The target is stress-induced-phosphoprotein 1 from Strongyloidea.

Target sequence: MTGENCIKRDPKFVKGYIRKGAVLTAMREWTKAKRAYEDALTIDPSNVEAIEGLRNCFCSNDEDPEKARERALEDPEVQAILRDLGMRLLLEQMSQDPGAVREHLQNPDIAAKLLKLREAGIIQMR

Starting binder sequence: SSEEERRARLRLASNPPFMMLRIAIAIVIAIQQGKDELAEELWDFMEEFFESVKRGDEEALKDQMRRLRRYLRLLN

This is the structural model for those sequences.
């Protein structure tokens, strides 16, 4: 018996993920809530609470995209990234010299900050 | 929705620096996925988009917005 199999079948871990999803939903962390409910469904694919929780996150996420962006822009982590001097320089050079942007994107710090902006929900993948 | 919300949505969706930011993020993701040819396509796309903004080519910009959506789905 492996630890992975034991964990995947343990009802306590399913309830843990559902509670995590519910807390994140109350905090309006829709993307993180969705991930928690999906983790619960990996263990118990027919769990009614996880299915309903995921559906609620999906319906909330499908509302006005503009409001979703406004909420992401209020995130203090996103605001700190956008105030960052390196990010401000990148944004200025984007409007003047796209070739300079290529040089900036090779900087791992800039790349990591851009990925955090995506993680915060500013870019939509569908 | 209010007219003010509609106007804000249109400005944000067509804001060239915001579109450039989305393209830059797509490039970073493509590189992380090891998709070097797609990353080069996205670099060429970024320059194409910038040129279209500079000359005010509204029809090209509409096409490029549709193409960007397709790129984002490929990176999914």
């Amino acid at each position: 018996m492996t630890g992975e199999n034991c964990i995947k079948r343990d009802p306590k871990f399913v309830k843990g993920y559902i509670r995590k999803g519910a807390v994140l939903t109350a905090m309006r962390e829709w993307t993180k809530a969705k991930r928690a409910y999906e983790d619960a469904l990996t263990i118990d694919p027919s769990n009614v609470e996880a299915i309903e929780g995921l559906r609620n996150c999906f319906c909330s996420n499908d509302e006005d995209p503009e409001k979703a962006r406004e909420r992401a822009l209020e995130d203090p982590e996103v605001q700190a990234i956008l105030r960052d001097l390196g990010m401000r320089l990148l944004l200025e050079q984007m409007s003047q010299d796209p070739g300079a942007v290529r040089e900036h994107l090779q900087n791992p710090d800039i790349a990591a900050k851009l990925l955090k902006l995506r993680e915060a929900g500013i870019i939509q993948m569908r | 929705s209010s007219e003010e919300e509609r106007r804000a949505r249109l400005r944000l969706a067509s804001n060239p620096p915001f579109m450039m930011l989305r393209i830059a993020i797509a490039i970073v993701i493509a590189i992380q996925q090891g998709k070097d040819e797609l990353a080069e396509e996205l670099w060429d796309f970024m320059e194409e988009f910038f040129e279209s903004v500079k000359r005010g080519d509204e029809e090209a910009l509409k096409d490029q917005m549709r193409r960007l959506r397709r790129y984002l789905r490929l990176l999914n």

All structures and binding effects are predictions from computer-modelled interfaces, not measurements.

With leucine 12 to phenylalanine, proline 17 to asparagine and valine 28 to alanine in the binder, the interface is predicted to become weaker. In the starting design, Leu12 meets target Arg69, Pro17 grazes target Met94, and Val28 rests against target Ala111 and Leu115. The variant has no reliable pose, so lost hydrophobic contact at position 28 is only one possible cause.

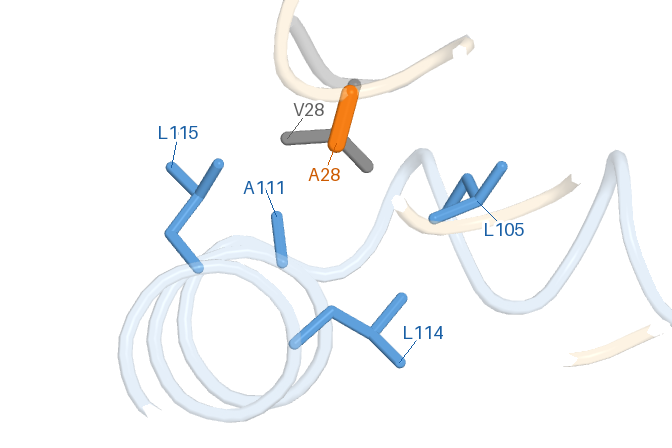
Valine 28 to alanine near target Ala111 and Leu115, with the old side chain gray, the new one orange and target residues blue. Here and below, any dashes link polar atoms that lie close in one sampled model; only those that persist from model to model count as bonds in the text.

The variant combining arginine 9 to tyrosine, valine 28 to glycine and arginine 73 to histidine is a much weaker predicted binder than the running best, still the starting design. It cannot be placed with confidence. Arg9 originally touches target Glu66, while Arg73 has no stable partner. Glycine removes the Val28 side chain and may also destabilize binder helix 2.

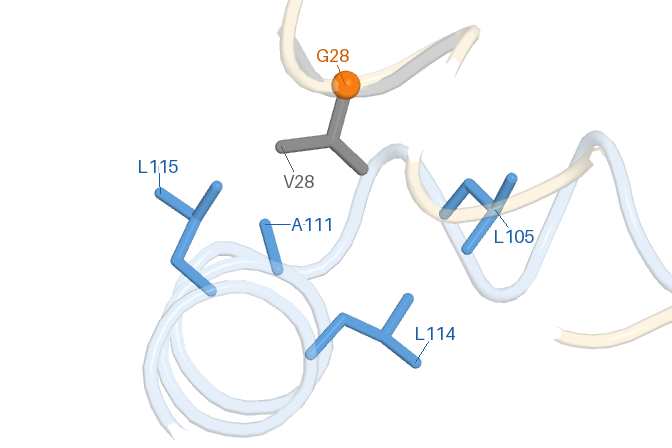
Valine 28 to glycine, overlaid on the earlier pose, near target Ala111 and Leu115.

It would seem that valine 28 to isoleucine leaves predicted affinity about where it was. Ile28 keeps target Ala111 and Leu115 and also reaches target Leu114, so the extra carbon appears to fit without helping. Valine stays.

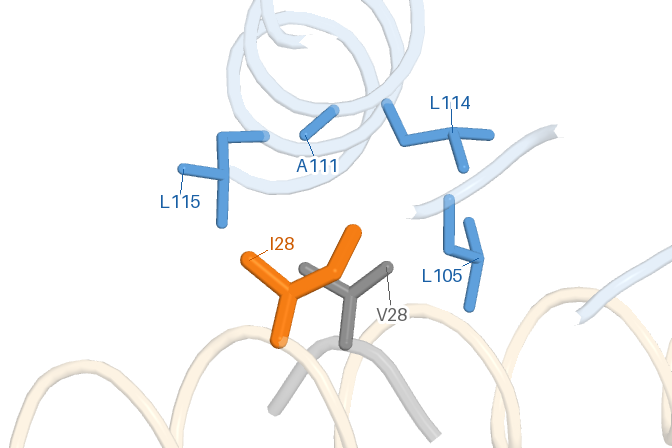
Valine 28 to isoleucine beside target Ala111, Leu114 and Leu115.

The combination of arginine 22 to lysine, tryptophan 43 to phenylalanine and glutamate 47 to leucine is worth a look, because it improves predicted binding. Arg22 sits near the like charge of target Arg69. Lys22 avoids that pairing, keeps target Ile123, adds target Met125 and hydrogen-bonds to the backbone of target Gln124. On helix 3, Phe43 retains target Arg102 and Leu105 but gives up Val101, and Leu47 packs against target Pro98, which glutamate only brushed. Reduced repulsion and better nonpolar packing may both contribute. All three mutations enter the running best.

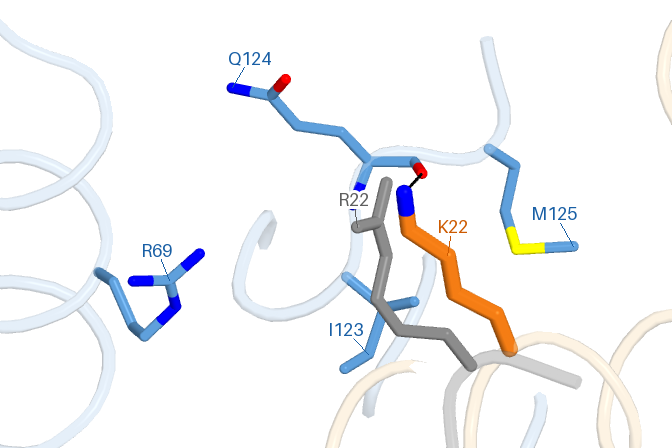
Arginine 22 to lysine among target Arg69, Ile123, Gln124 and Met125.

Under lysine 22 to phenylalanine, the modelled interface becomes weaker. The ring lies against target Ile122 and Ile123, but it loses target Met125 and the pose moves. Phenylalanine's side chain cannot hydrogen-bond to the target Gln124 backbone, which plausibly explains the cost.

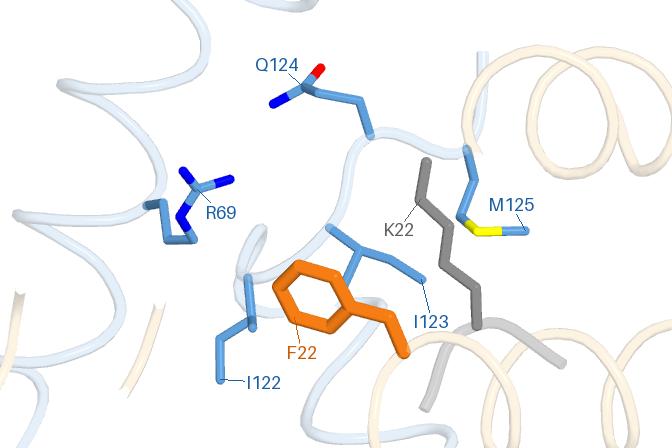
Lysine 22 to phenylalanine near target Ile122, Ile123, Gln124 and Met125.

The phenylalanine 18 to leucine variant is essentially no different from the running best in predicted binding. Leu18 keeps target Ile123 and loses target Arg69, suggesting that the ring is dispensable. The mutation is not carried forward.

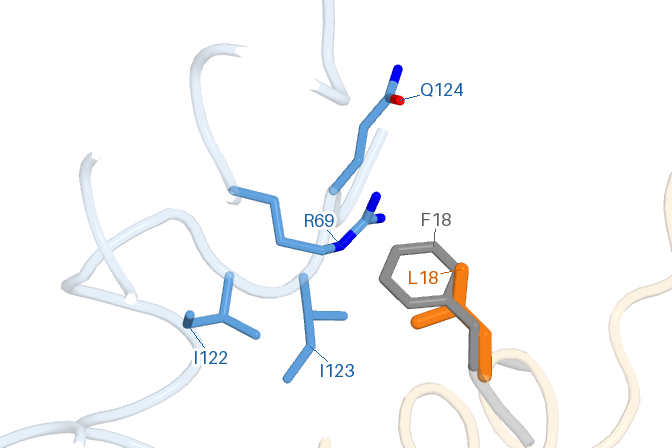
Phenylalanine 18 to leucine near target Arg69 and Ile123.

Together, alanine 24 to phenylalanine, alanine 26 to tyrosine and leucine 47 to tyrosine appear to leave predicted affinity far lower. Ala24 contacts target Leu105, whereas Phe24 also reaches target Leu91, Met94, Val101 and Leu114. Tyr26 meets target Ile123, and Tyr47 stays on target Pro98. However, the binder shifts, and its Met20, Leu21 and Lys22 all lose contacts, so the added bulk probably disrupts the existing fit.

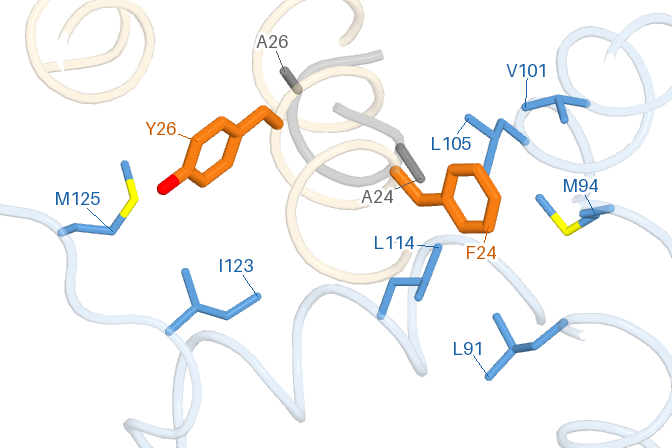
Alanine 24 to phenylalanine and alanine 26 to tyrosine, with target Met94, Leu105, Leu114 and Ile123.

Valine 28 to leucine merits a look, because it greatly impairs predicted binding. Leu28 keeps target Ala111 and Leu115, but both it and binder Ala24 lose target Leu105, and binder Ile29 loses target Leu115. Since isoleucine is tolerated in the starting design, this site may favor a side chain branched at the beta carbon.

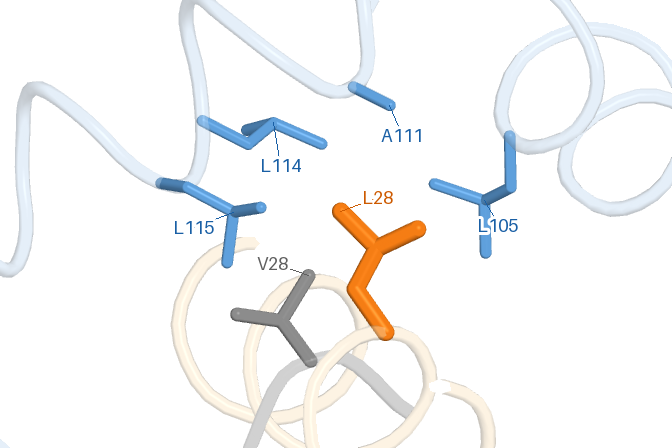
Valine 28 to leucine beside target Leu105, Ala111 and Leu115.

With phenylalanine 18 to lysine, glutamate 40 to tyrosine and leucine 72 to tryptophan, the interface is expected to become much weaker. No dependable pose emerges. The mutations remove the Glu40 salt bridge to target Arg102, put a positive charge where Phe18 meets target Arg69, and enlarge the residue facing target Met125. Any of these could be responsible.

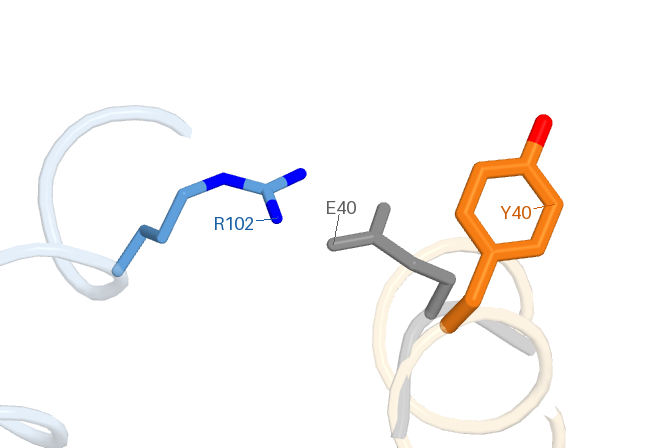
Glutamate 40 to tyrosine, overlaid on the earlier pose, beside target Arg102.

The variant with methionine 20 to tryptophan, isoleucine 25 to tryptophan and isoleucine 27 to tyrosine is a far weaker predicted binder than the running best. Beforehand, Met20 covers target Met94 and Pro98, Ile25 nestles among target Leu114, Arg118, Ile123 and Met125, and Ile27 meets target Leu105. Large rings may overcrowd this face, though the variant's placement is too uncertain to tell.

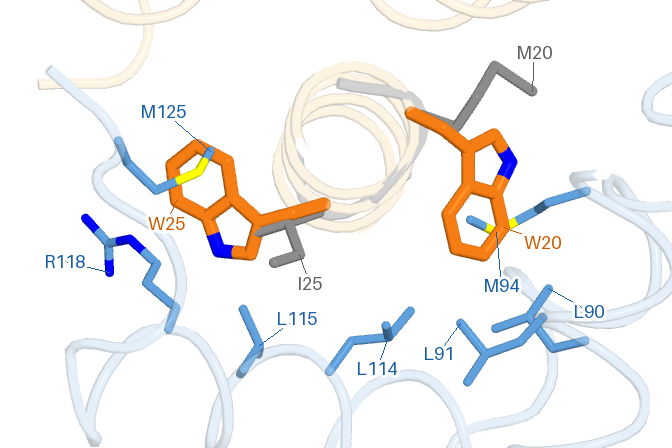
Isoleucine 25 and methionine 20 to tryptophan, overlaid on the earlier pose, near target Met94, Leu114 and Arg118.

It would seem that phenylalanine 45 to leucine leaves predicted affinity higher. Neither residue at this helix 3 position contacts the target consistently. Binder Phe50 regains target Gln96, but the contacts do not clearly explain the improvement. Leu45 joins the running best.

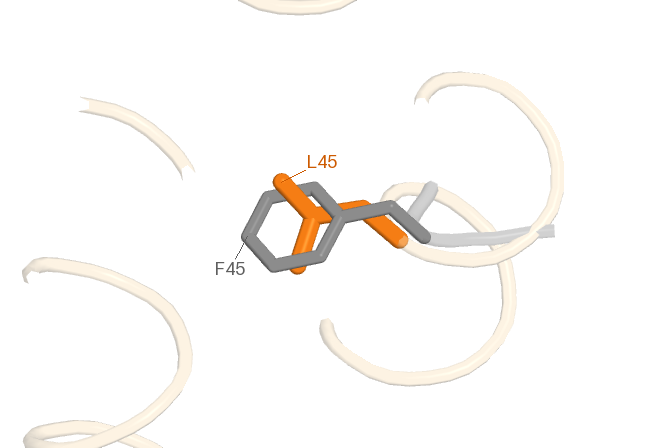
Phenylalanine 45 to leucine, with the old binder overlaid on the new pose and no target residue close enough to draw.

The set of isoleucine 25 to tryptophan, alanine 26 to valine and isoleucine 29 to leucine deserves a look, because it severely impairs predicted binding. In the running best, Ala26 skims target Met125 and Ile29 leans on target Leu115 and Arg118. As in the earlier Trp25 variant, no reliable pose results. Tryptophan may be too large for the Ile25 site, although it is not tested alone.

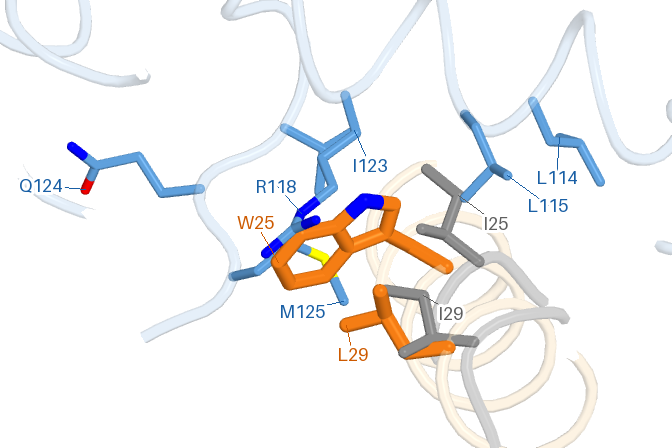
Isoleucine 25 to tryptophan and isoleucine 29 to leucine, overlaid on the earlier pose, near target Leu114, Leu115 and Arg118.

Under isoleucine 25 to valine, the modelled interface becomes neither clearly stronger nor weaker. Val25 still reaches target Leu114, Arg118, Ile123 and Met125, so a smaller beta-branched residue seems sufficient. Isoleucine is retained.

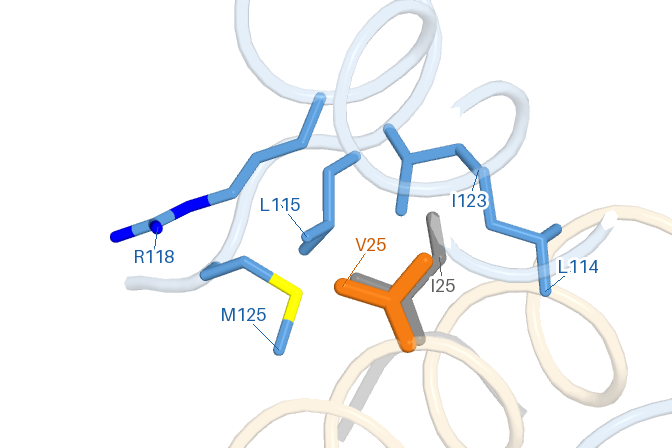
Isoleucine 25 to valine among target Leu114, Arg118, Ile123 and Met125.

The variant carrying phenylalanine 18 to methionine, aspartate 36 to glycine and phenylalanine 50 to histidine is about level with the running best in predicted binding. Met18 keeps only target Ile123, position 36 has no steady partner either way, and His50 holds target Pro98 while releasing Ser95 and Gln96. The lost contacts may matter little. The running best is unchanged.

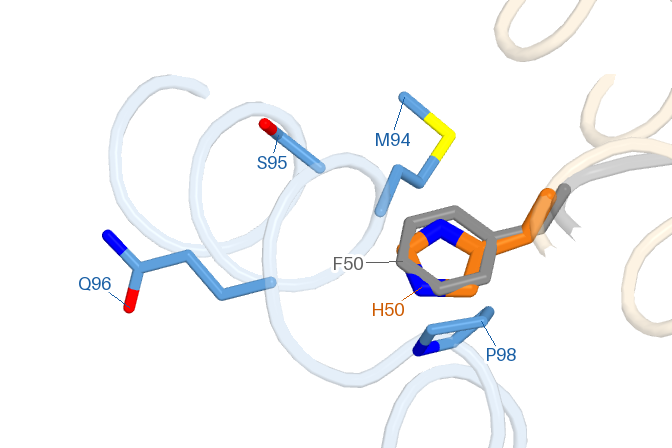
Phenylalanine 50 to histidine near target Ser95, Gln96 and Pro98.

Alone, phenylalanine 18 to methionine appears to leave computed affinity where it was. Met18 touches target Arg69 and Ile123 but loses Ile122. As with leucine, a nonpolar residue that reaches target Ile123 seems adequate, and Phe18 stays.

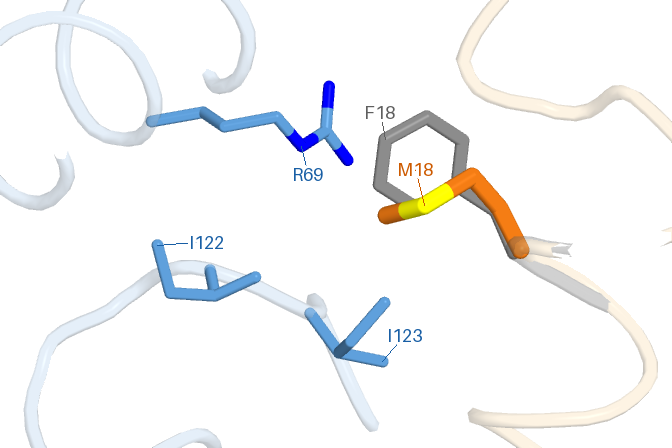
Phenylalanine 18 to methionine beside target Arg69, Ile122 and Ile123.

Isoleucine 29 to glutamate is worth a look, because it impairs predicted binding. Glu29 keeps target Leu115 and Arg118 and forms a salt bridge with the latter, while the pose shifts. The ion pair may not repay the cost of placing a charge against a hydrophobic surface.

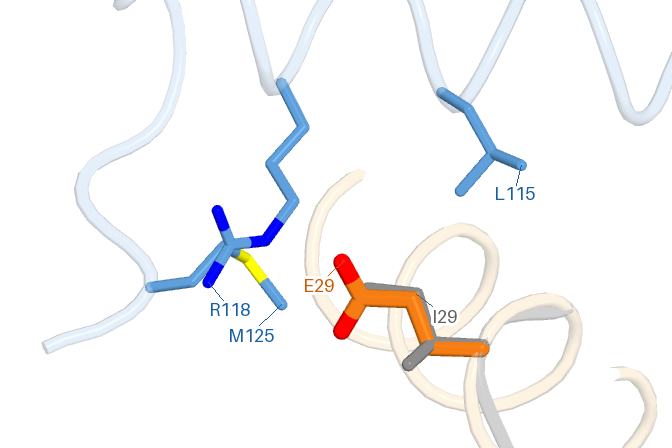
Isoleucine 29 to glutamate near target Leu115 and Arg118, with the old binder overlaid on the new pose.

With phenylalanine 43 to methionine, leucine 72 to phenylalanine and asparagine 76 to phenylalanine, the interface is predicted to become far weaker. Met43 loses target Leu105, and Phe72, on helix 4, loses target Arg126. The terminal Phe76 reaches target Arg118 and Met125, while binder Ile29 parts from that arginine. The new packing apparently fails to offset these losses, but no single mutation can be blamed.

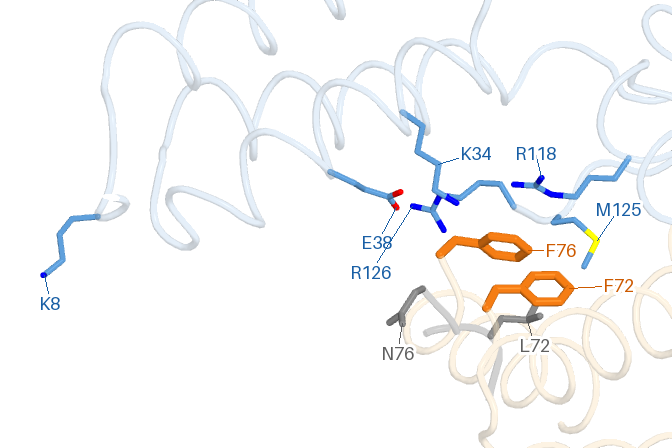
Asparagine 76 and leucine 72 to phenylalanine, near target Arg118, Met125 and Arg126.

The variant with methionine 20 to tyrosine, isoleucine 25 to leucine and methionine 46 to phenylalanine is a much weaker predicted binder than the running best. Tyr20 loses target Pro98, Leu25 adds target Leu115, and Phe46 adds target Met94. The binder moves, separating its Phe18 from target Ile123 and its Phe50 from target Gln96, which suggests a poorer overall fit despite the new contacts.

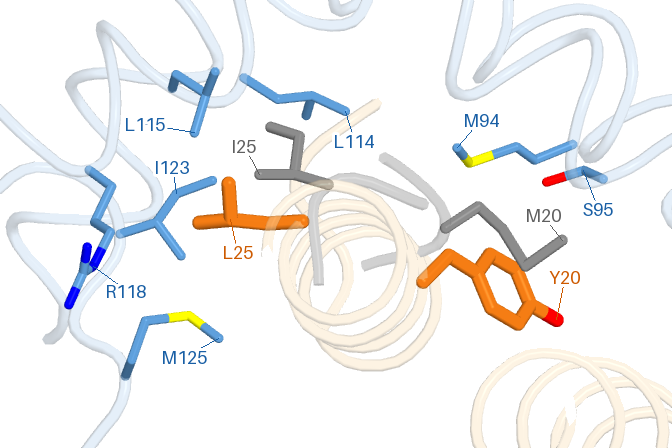
Isoleucine 25 to leucine and methionine 20 to tyrosine near target Met94, Leu115 and Arg118, with the old binder overlaid on the new pose.

The best design overall carries arginine 22 to lysine, tryptophan 43 to phenylalanine, phenylalanine 45 to leucine and glutamate 47 to leucine. It is predicted to bind far better than the starting design, with a confidently modelled interface.

Final binder sequence: SSEEERRARLRLASNPPFMMLKIAIAIVIAIQQGKDELAEELFDLMLEFFESVKRGDEEALKDQMRRLRRYLRLLN

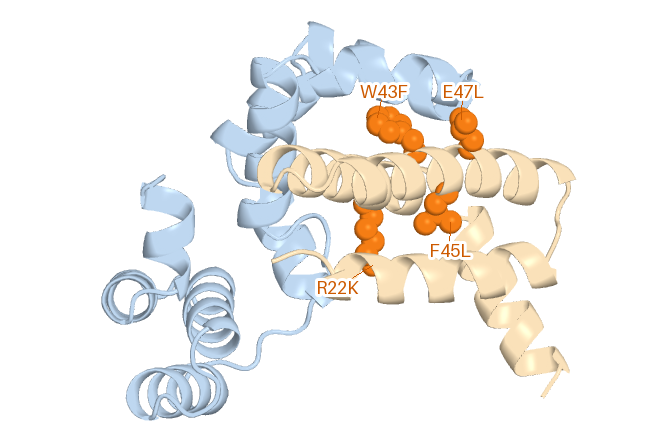
The final complex, with the target pale blue, the binder pale orange and side chains that differ from the start as orange spheres.

The predictions favor a closely fitted, mostly hydrophobic face on binder helix 2. Isoleucine or valine suits positions 25 and 28, which together cover target Leu105, Ala111, Leu114, Leu115, Arg118, Ile123 and Met125. Around them, the preferred design has a small Ala24 and nonpolar Met20, Leu21, Ile27 and Ile29, while position 18 accepts phenylalanine, leucine or methionine. Lys22 supplies a hydrogen bond to the target Gln124 backbone. On binder helix 3, Glu40 pairs with target Arg102, Phe43 meets target Leu105, and Met46, Leu47 and Phe50 surround target Pro98. Leucine is favored over phenylalanine at binder position 45 despite lacking steady contact, and binder Leu72 covers target Met125 and Arg126.

The predictions disfavor leucine at binder position 28, phenylalanine at 22 and glutamate at 29. Combined mutations also caution, less directly, against shrinking Val28 or placing large aromatic residues at positions 20, 24 and 25. Preserving the pose appears to count for more than adding contacts.